Nanobody mutations at the interface with a Glomeraceae acyl-CoA-binding protein

An arginine, set where a loop gave way to a helix, marked the site studied on the target, the acyl-CoA-binding protein of Glomeraceae. The helices around it offered a mixture of charged, aliphatic and aromatic side chains. All structures and binding outcomes here were computed, and none had experimental support.

Target sequence: MTDINRSAEFDAAAKEFEEVVKNHNPSDEDKLEGYALFKQGSFGDNTKPEPGFFARTDKAKWNAYNTKKGITPEDAQKQYVDFVAKMKEKYGS

Starting nanobody sequence: QLQLVESGGGLVQAGGSMRLSCAASRNIFLDTAGWHRQAPGKQRELVAKIFLTETDYADSVKGRFTISRDNTKNTVYLQMNSLKVEDTAVYYCAAEVFFSLGEYWGQGTQVTVSS

A model of the two together, with the target as the first chain:
């Protein structure tokens, strides 16, 4: 069993980032960074095989997630909380 | 819980156009959203999906159908042009939900293309 605890701060940050995306529509780079940190914090390292070239949506997600390989779930959760705080400042929440 | 409600289906002549809408009960901007269809006697098949700015289409609809979304309305669209009788099916909206990592489905909307 590979359960990973998600801190209350991490869960709250996820909800806040949804509001930033809704209200300001950040760059795709910022959205993908949020996605990658959230996946790493929730599940740890990406273990899925790389999708095929023509599976563009799956590949975009896989590439982003794979950039966080090696970061512990606990550290990724902390990085996510900090990331969301930066996004709120950058876009004005 | 995420709820998805399709609208815009109905009867249309071959060669015509129709736009389907999928209203989500909450923000799905980070989620993968898509349209699937099931014709009578056939398995459900992916038609189109969208994640951020990336889109994928089934070969049978490429060049004719366009998926898009309106972030201000929590709504995903499927614009269907140059419709063929073979496009007749029940069309379902689906979302792969980012934070709960589940998959949610609408109830479907019938599209009937007459010759």
């Amino acid at each position: 069993m590979t359960d990973i605890n998600r801190s209350a701060e991490f869960d709250a940050a996820a909800k806040e980032f949804e509001e930033v995306v809704k209200n300001h529509n950040p760059s795709d780079e910022d959205k993908l960074e949020g996605y990658a940190l959230f996946k790493q914090g929730s599940f740890g390292d990406n273990t899925k095989p790389e999708p095929g070239f023509f599976a563009r949506t799956d590949k975009a997600k896989w590439n982003a997630y794979n950039t966080k390989k090696g970061i512990t779930p606990e550290d990724a959760q902390k990085q996510y909380v900090d990331f969301v705080a930066k996004m709120k400042e950058k876009y004005g929440s | 819980q995420l709820q998805l409600v399709e609208s815009g289906g109905g009867l249309v002549q071959a060669g015509g156009s129709m736009r389907l809408s999928c209203a989500a009960s909450r923000n799905i901007f980070l989620d993968t959203a898509g349209w699937h269809r099931q014709a009578p006697g056939k398995q459900r098949e992916l038609v189109a999906k969208i994640f951020l700015t990336e889109t994928d289409y089934a070969d049978s609809v490429k060049g004719r159908f366009t998926i898009s979304r309106d972030n201000t309305k929590n709504t995903v669209y499927l614009q269907m042009n140059s419709l063929k009788v073979e496009d007749t099916a029940v069309y379902y909206c689906a979302a792969e939900v980012f934070f709960s990592l589940g998959e949610y489905w609408g109830q479907g909307t019938q599209v009937t293309v007459s010759s």

Residues were numbered sequentially along each chain, without an antibody numbering scheme. In the starting model, the binder's CDR1 lay against target F17, V21, K22 and K31. CDR2 reached from target D28 and L32 to the stretch between A55 and K61, which included that arginine, R56. CDR3 covered an aromatic patch containing target Y35, F38 and F43. Each mutant was made from, and compared with, the best design so far, called the template.

D56L left the nanobody a much weaker binder in the prediction. In CDR2, the aspartate had hydrogen-bonded to the backbone of target R56 and T57 and to the T57 side chain. Leucine is similar in size but cannot accept hydrogen bonds, so the mutation probably removed a polar anchor. The mutant could not be placed reliably on the target, and D56 was retained.

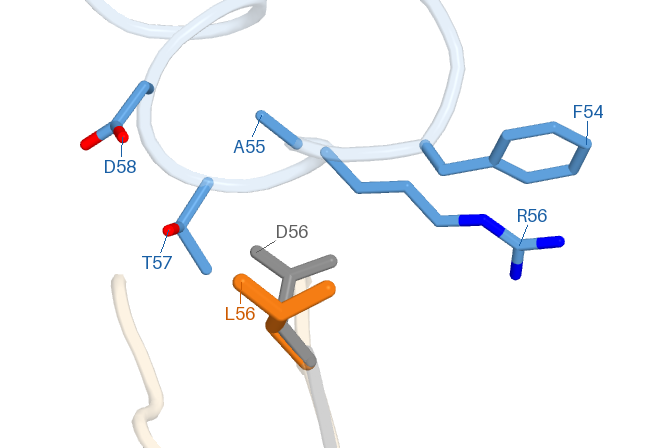
D56L laid onto the template's pose near target A55, R56 and T57, with the old side chain gray, the new one orange and target residues blue. In every panel, a dashed line is a polar contact in that particular model; the text counts only contacts that most of the models share.

The predicted outcome of I50V was a complex of about the same stability. This CDR2 residue only grazed target T57 as either isoleucine or valine, so the missing methyl group probably had little to do at the interface. The template was kept.

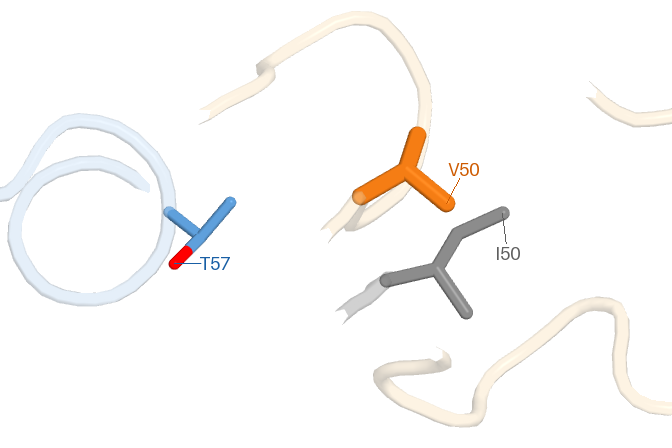
I50V beside target T57.

Carrying F51Y/T53K in CDR2, the binder was essentially unchanged in predicted binding. The ring at position 51 still met target L32, T57 and K61, though no longer A60. The lysine lost the threonine's hydrogen bond to target D28 and formed no salt bridge in its place, while binder F98 gained contact with target G34. The separate effects of the mutations could not be resolved, and neither was carried forward.

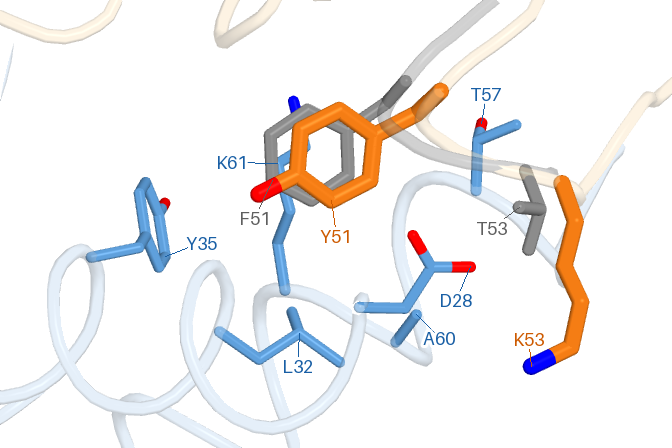
F51Y/T53K with target D28, L32, T57, A60 and K61.

F29Q made the nanobody a stronger predicted binder. The CDR1 phenylalanine had rested against target V21 and K22. Glutamine stayed against V21, reached N25, and hydrogen-bonded to the V21 backbone and to K31. An amide may have suited this polar helix end better than a ring that offered mainly nonpolar contact. This mutant became the template.

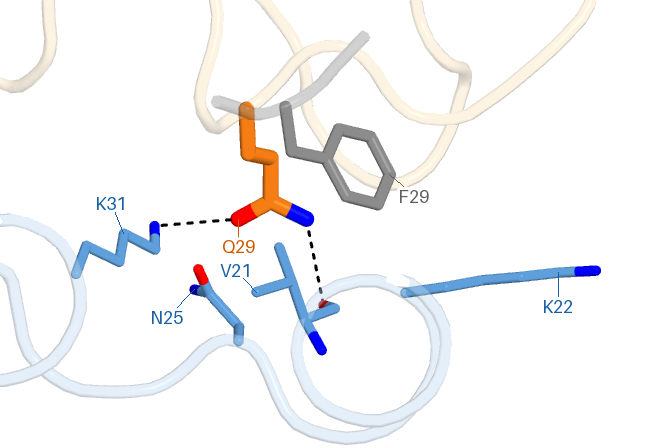
F29Q with target V21, K22, N25 and K31.

The result of T53N was no appreciable change in the modelled stability of the complex. In this template the CDR2 threonine made only marginal contact with target D28, and asparagine did likewise. One small polar residue apparently stood in for another, and T53 stayed.

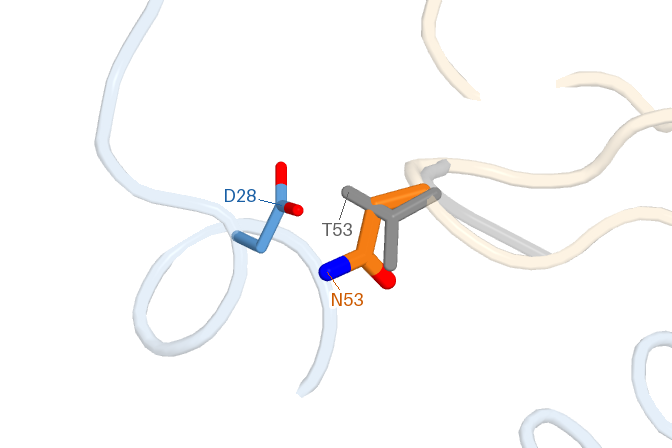
T53N beside target D28.

With E54I, the binder improved on the template in predicted binding. Both side chains lay against target R56 and T57 from CDR2, and the glutamate had shown no salt bridge to the arginine. Isoleucine may have matched the nonpolar parts of those residues while avoiding the cost of partly burying a charge. Elsewhere, binder T53 regained its hydrogen bond to target D28, and binder Q29 lost its bond to target K31. The mutation was carried forward.

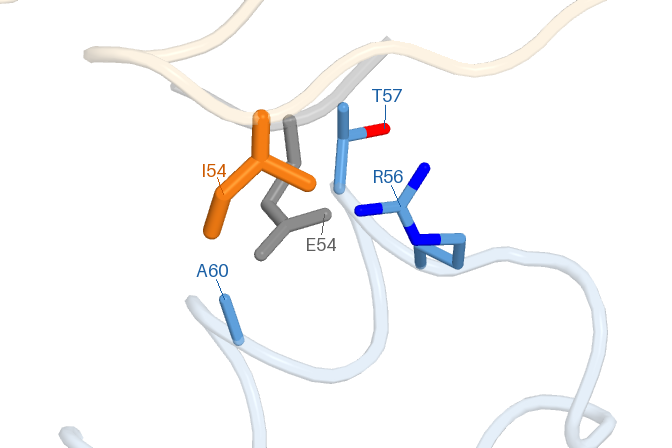
E54I with target R56, T57 and A60.

F99Y left the nanobody about as good a binder, as computed. Either ring at this CDR3 position contacted target A14, E18 and F38. The added hydroxyl found no hydrogen-bond partner on the target and seemed merely to be accommodated. The template kept F99.

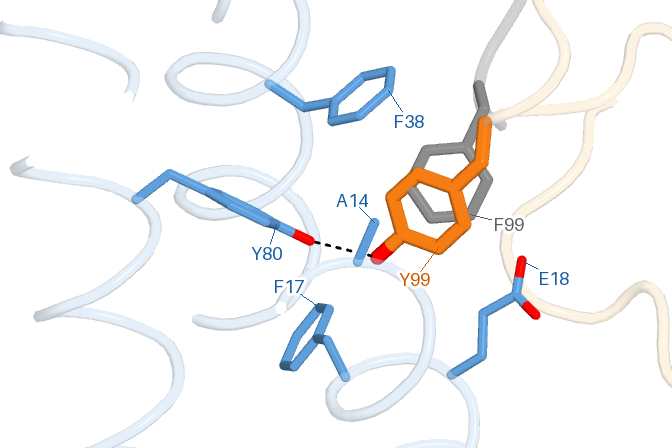
F99Y with target A14, F17, E18, F38 and Y80.

For T55A, the predicted outcome was a complex as stable as before. This CDR2 residue hydrogen-bonded to target R56 through its own backbone, so the bond survived the shortening of the side chain. That probably explained the tolerance. Alanine was not adopted.

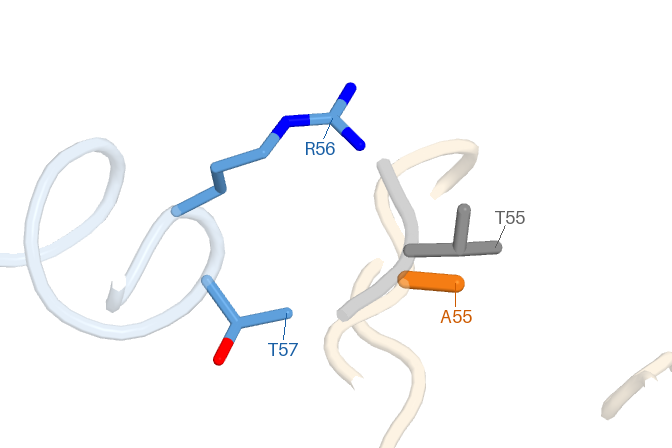
T55A with target R56 and T57.

Bearing F99I, the binder roughly matched the template in expected binding. Isoleucine still touched target E18 and F38 but no longer reached A14, and binder Q29 gained a hydrogen bond to target N25. Together with the tyrosine mutant, this suggested that hydrophobic bulk was sufficient at position 99, with or without a ring. The template was unchanged.

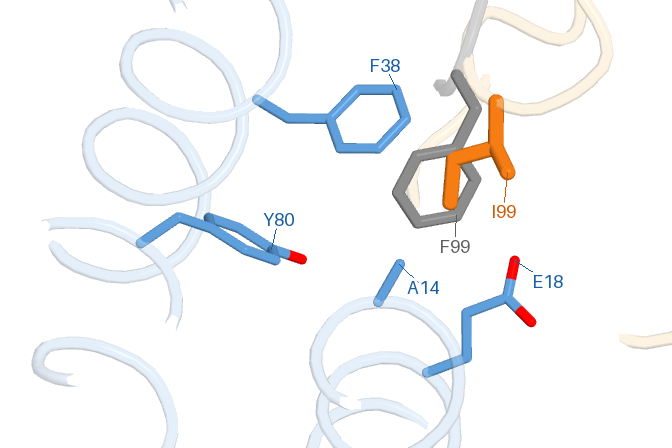
F99I with target A14, E18, F38 and Y80.

I50Y gave an about equally good binder in the prediction. Even this large side chain only brushed target T57, consistent with position 50 lying outside the main contact surface. Binder Q29 traded its hydrogen bond to the target V21 backbone for one to N25, and binder T53 engaged target D28 more closely, without evident net benefit. I50 was retained.

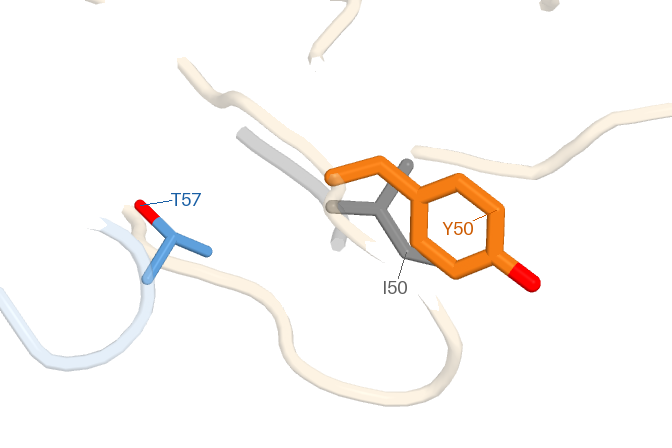
I50Y beside target T57.

The computed effect of L101R was to stabilize the complex. The CDR3 leucine had touched target F43 in the starting model but had no persistent contact in this template. Arginine lay against F43, plausibly because its long chain and flat, charged tip could reach and associate with the ring. Hydrogen bonds also appeared from binder Q29 to target N25 and from the binder T53 backbone to target D28, so the gain may not have been wholly local. This mutant became the template.

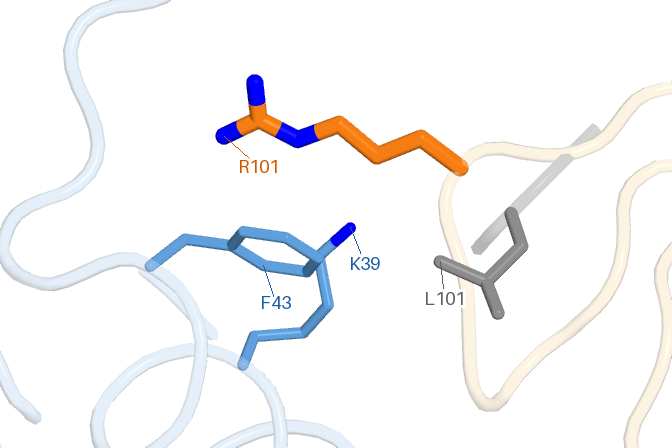
L101R with target K39 and F43.

Carrying F98V, the binder was about level with the template in predicted binding. The smaller CDR3 side chain kept contact with target Y35 but lost F38. Binder F51 now also touched Y35, which may have compensated, while the binder T53 backbone lost its bond to target D28. The full ring appeared dispensable, but the template kept F98.

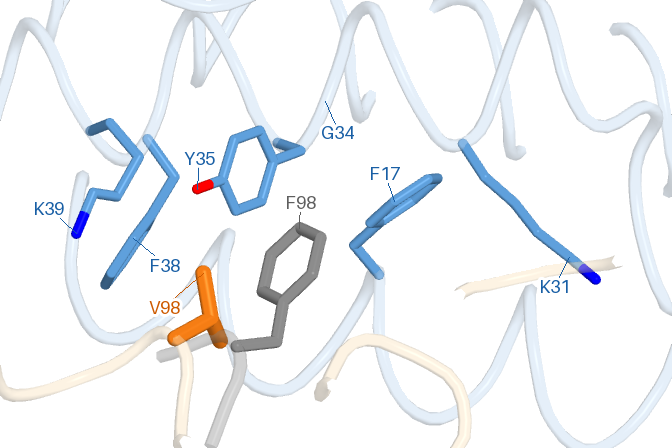
F98V with target G34, Y35, F38 and K39.

T55I/V97A left the nanobody a stronger binder in the model. In CDR2, position 55 lost its backbone hydrogen bond to target R56 and only skimmed R56 and T57. In CDR3, position 97 had no lasting target contact before or after. Binder T53 settled against target D28, and binder F98 lost contact with target F38. These contacts did not explain the gain, and neither mutation could be credited alone. Both were carried forward.

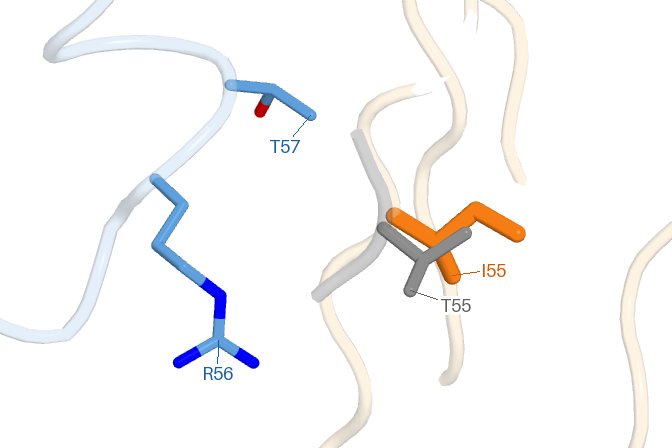
T55I with target R56 and T57.

The outcome of I55F was a complex of much the same predicted stability. Like isoleucine, phenylalanine made only glancing contact with target R56 and T57, so its larger surface apparently went unused. I55 remained in the template.

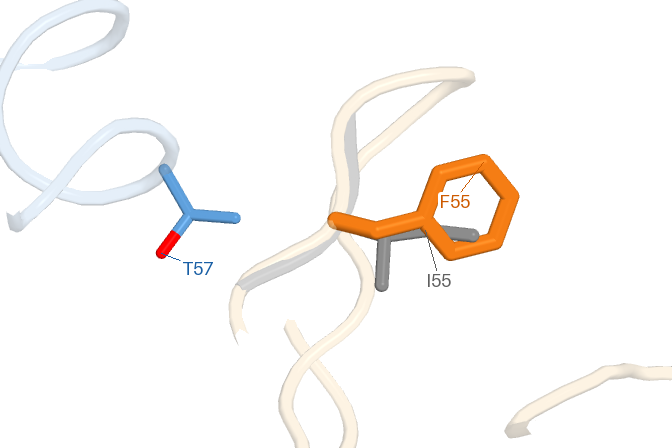
I55F beside target T57.

With L52R/T53H, the binder was severely impaired in predicted binding relative to the template. In CDR2, L52 had nestled against target D28, K31 and L32, and T53 had hydrogen-bonded to D28 through both backbone and side chain. No dependable binding geometry emerged for the mutant. A positive charge near target K31, or crowding by the larger side chains, could have been responsible. The pair was discarded.

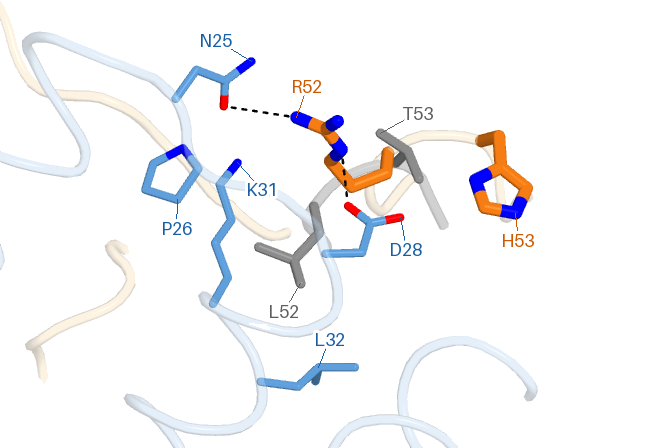
L52R/T53H with target N25, D28, K31 and L32.

L52V/T53I made the nanobody a far weaker predicted binder. Valine still touched target D28 and K31 but fell short of L32, and isoleucine lay against D28 without the threonine's hydrogen bonds. Binder Q29 also lost its bond to target N25. New contacts from binder F51 to target Y35 and A60, and from binder I54 to A60, evidently did not make up the difference. Either mutation could have caused the decline, and neither was kept.

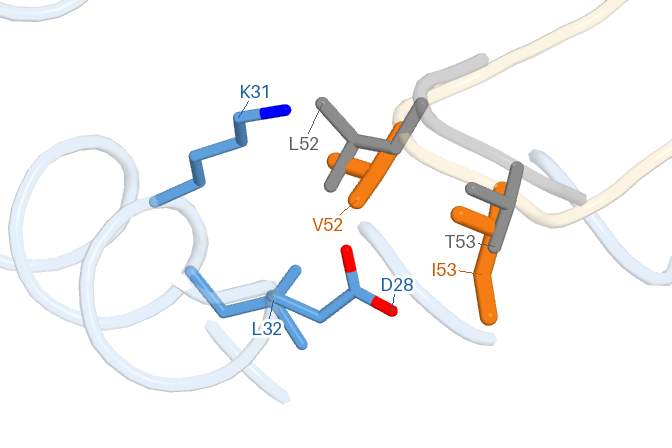
L52V/T53I with target D28, K31 and L32.

The predicted effect of F51Y alone was to destabilize the complex greatly. Tyrosine contacted target L32, T57 and K61 just as phenylalanine had, and the only loss was the bond from binder Q29 to target N25, so the contacts did not account for so large a drop. The same mutation had been tolerated alongside T53K in the starting design. Its cost therefore seemed to depend on the surrounding binder residues. F51 was retained.

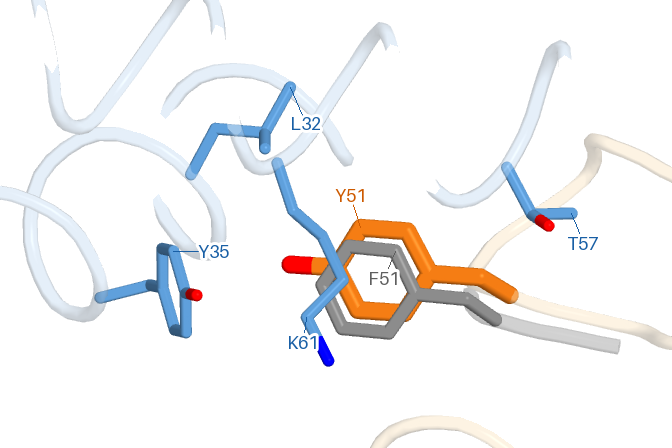
F51Y with target L32, Y35, T57 and K61.

Carrying L52H, the binder fell far below the template in computed binding. Histidine remained against target D28 and K31 but lost L32, and new backbone hydrogen bonds from binder F98 and S100 to target K39 did not rescue it. This single mutation showed that position 52 was sensitive in its own right, probably because a polar ring could not replace the leucine's hydrophobic contact with target L32. The template stood.

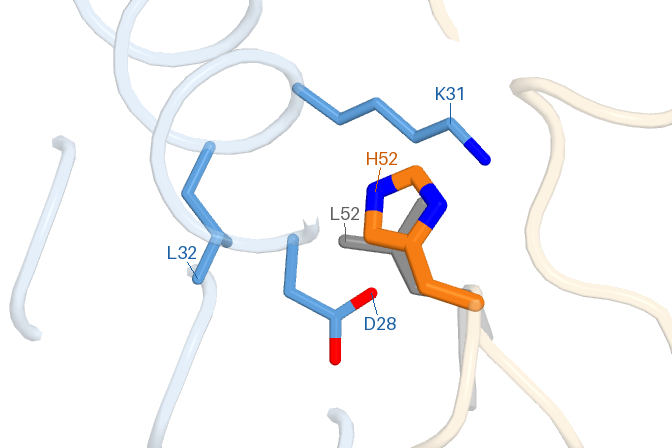
L52H with target D28, K31 and L32.

L52I left the nanobody a comparably good predicted binder. Isoleucine preserved the contacts with target D28, K31 and L32, although the binder T53 backbone lost its bond to D28. It was the only replacement at position 52 seen to reach L32 and the only one tolerated, which suggested a need for an aliphatic side chain of leucine's size. L52 stayed.

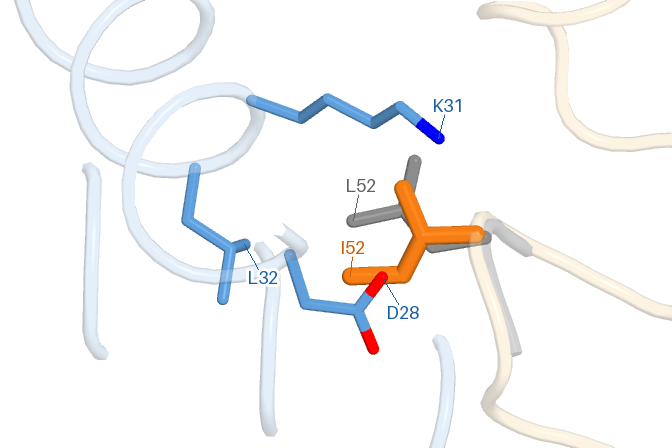
L52I with target D28, K31 and L32.

The best design overall carried F29Q/E54I/T55I/V97A/L101R. It was predicted to bind far better than the starting nanobody, and its interface was modelled with confidence.

Final nanobody sequence: QLQLVESGGGLVQAGGSMRLSCAASRNIQLDTAGWHRQAPGKQRELVAKIFLTIIDYADSVKGRFTISRDNTKNTVYLQMNSLKVEDTAVYYCAAEAFFSRGEYWGQGTQVTVSS

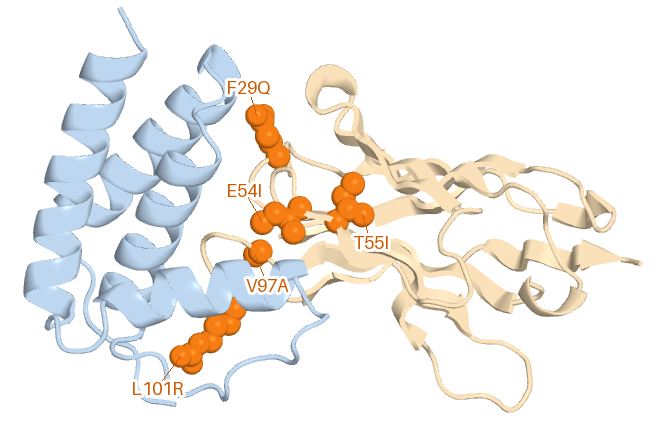
The whole final complex, with the target pale blue, the binder pale orange and the side chains that differ from the start as orange spheres.

The predictions favored a binder anchored through CDR2. They called for aspartate at binder position 56 to hydrogen-bond with target R56 and T57, leucine or isoleucine at 52 to reach target L32, and phenylalanine at 51 against target L32, T57 and K61. Isoleucine was preferred to glutamate at 54, and a small polar residue suited 53, beside target D28. Salt bridges from binder K49 to target D58 and from binder E96 to target K61, and a hydrogen bond from binder T32 to K61, were present in both the starting and final models, although no mutant probed them.

Around that core, the predictions favored glutamine at binder position 29, bonding near target V21 and N25, and arginine at 101 against target F43. Binder positions 98 and 99 accepted smaller hydrophobic residues, while 50 and 55 made little side-chain contact and tolerated varied sizes. The changes to avoid were a nonpolar replacement for binder D56, a polar or charged residue at 52, a shorter residue at 52 combined with a nonpolar one at 53, and, in the setting of the final design, tyrosine at 51.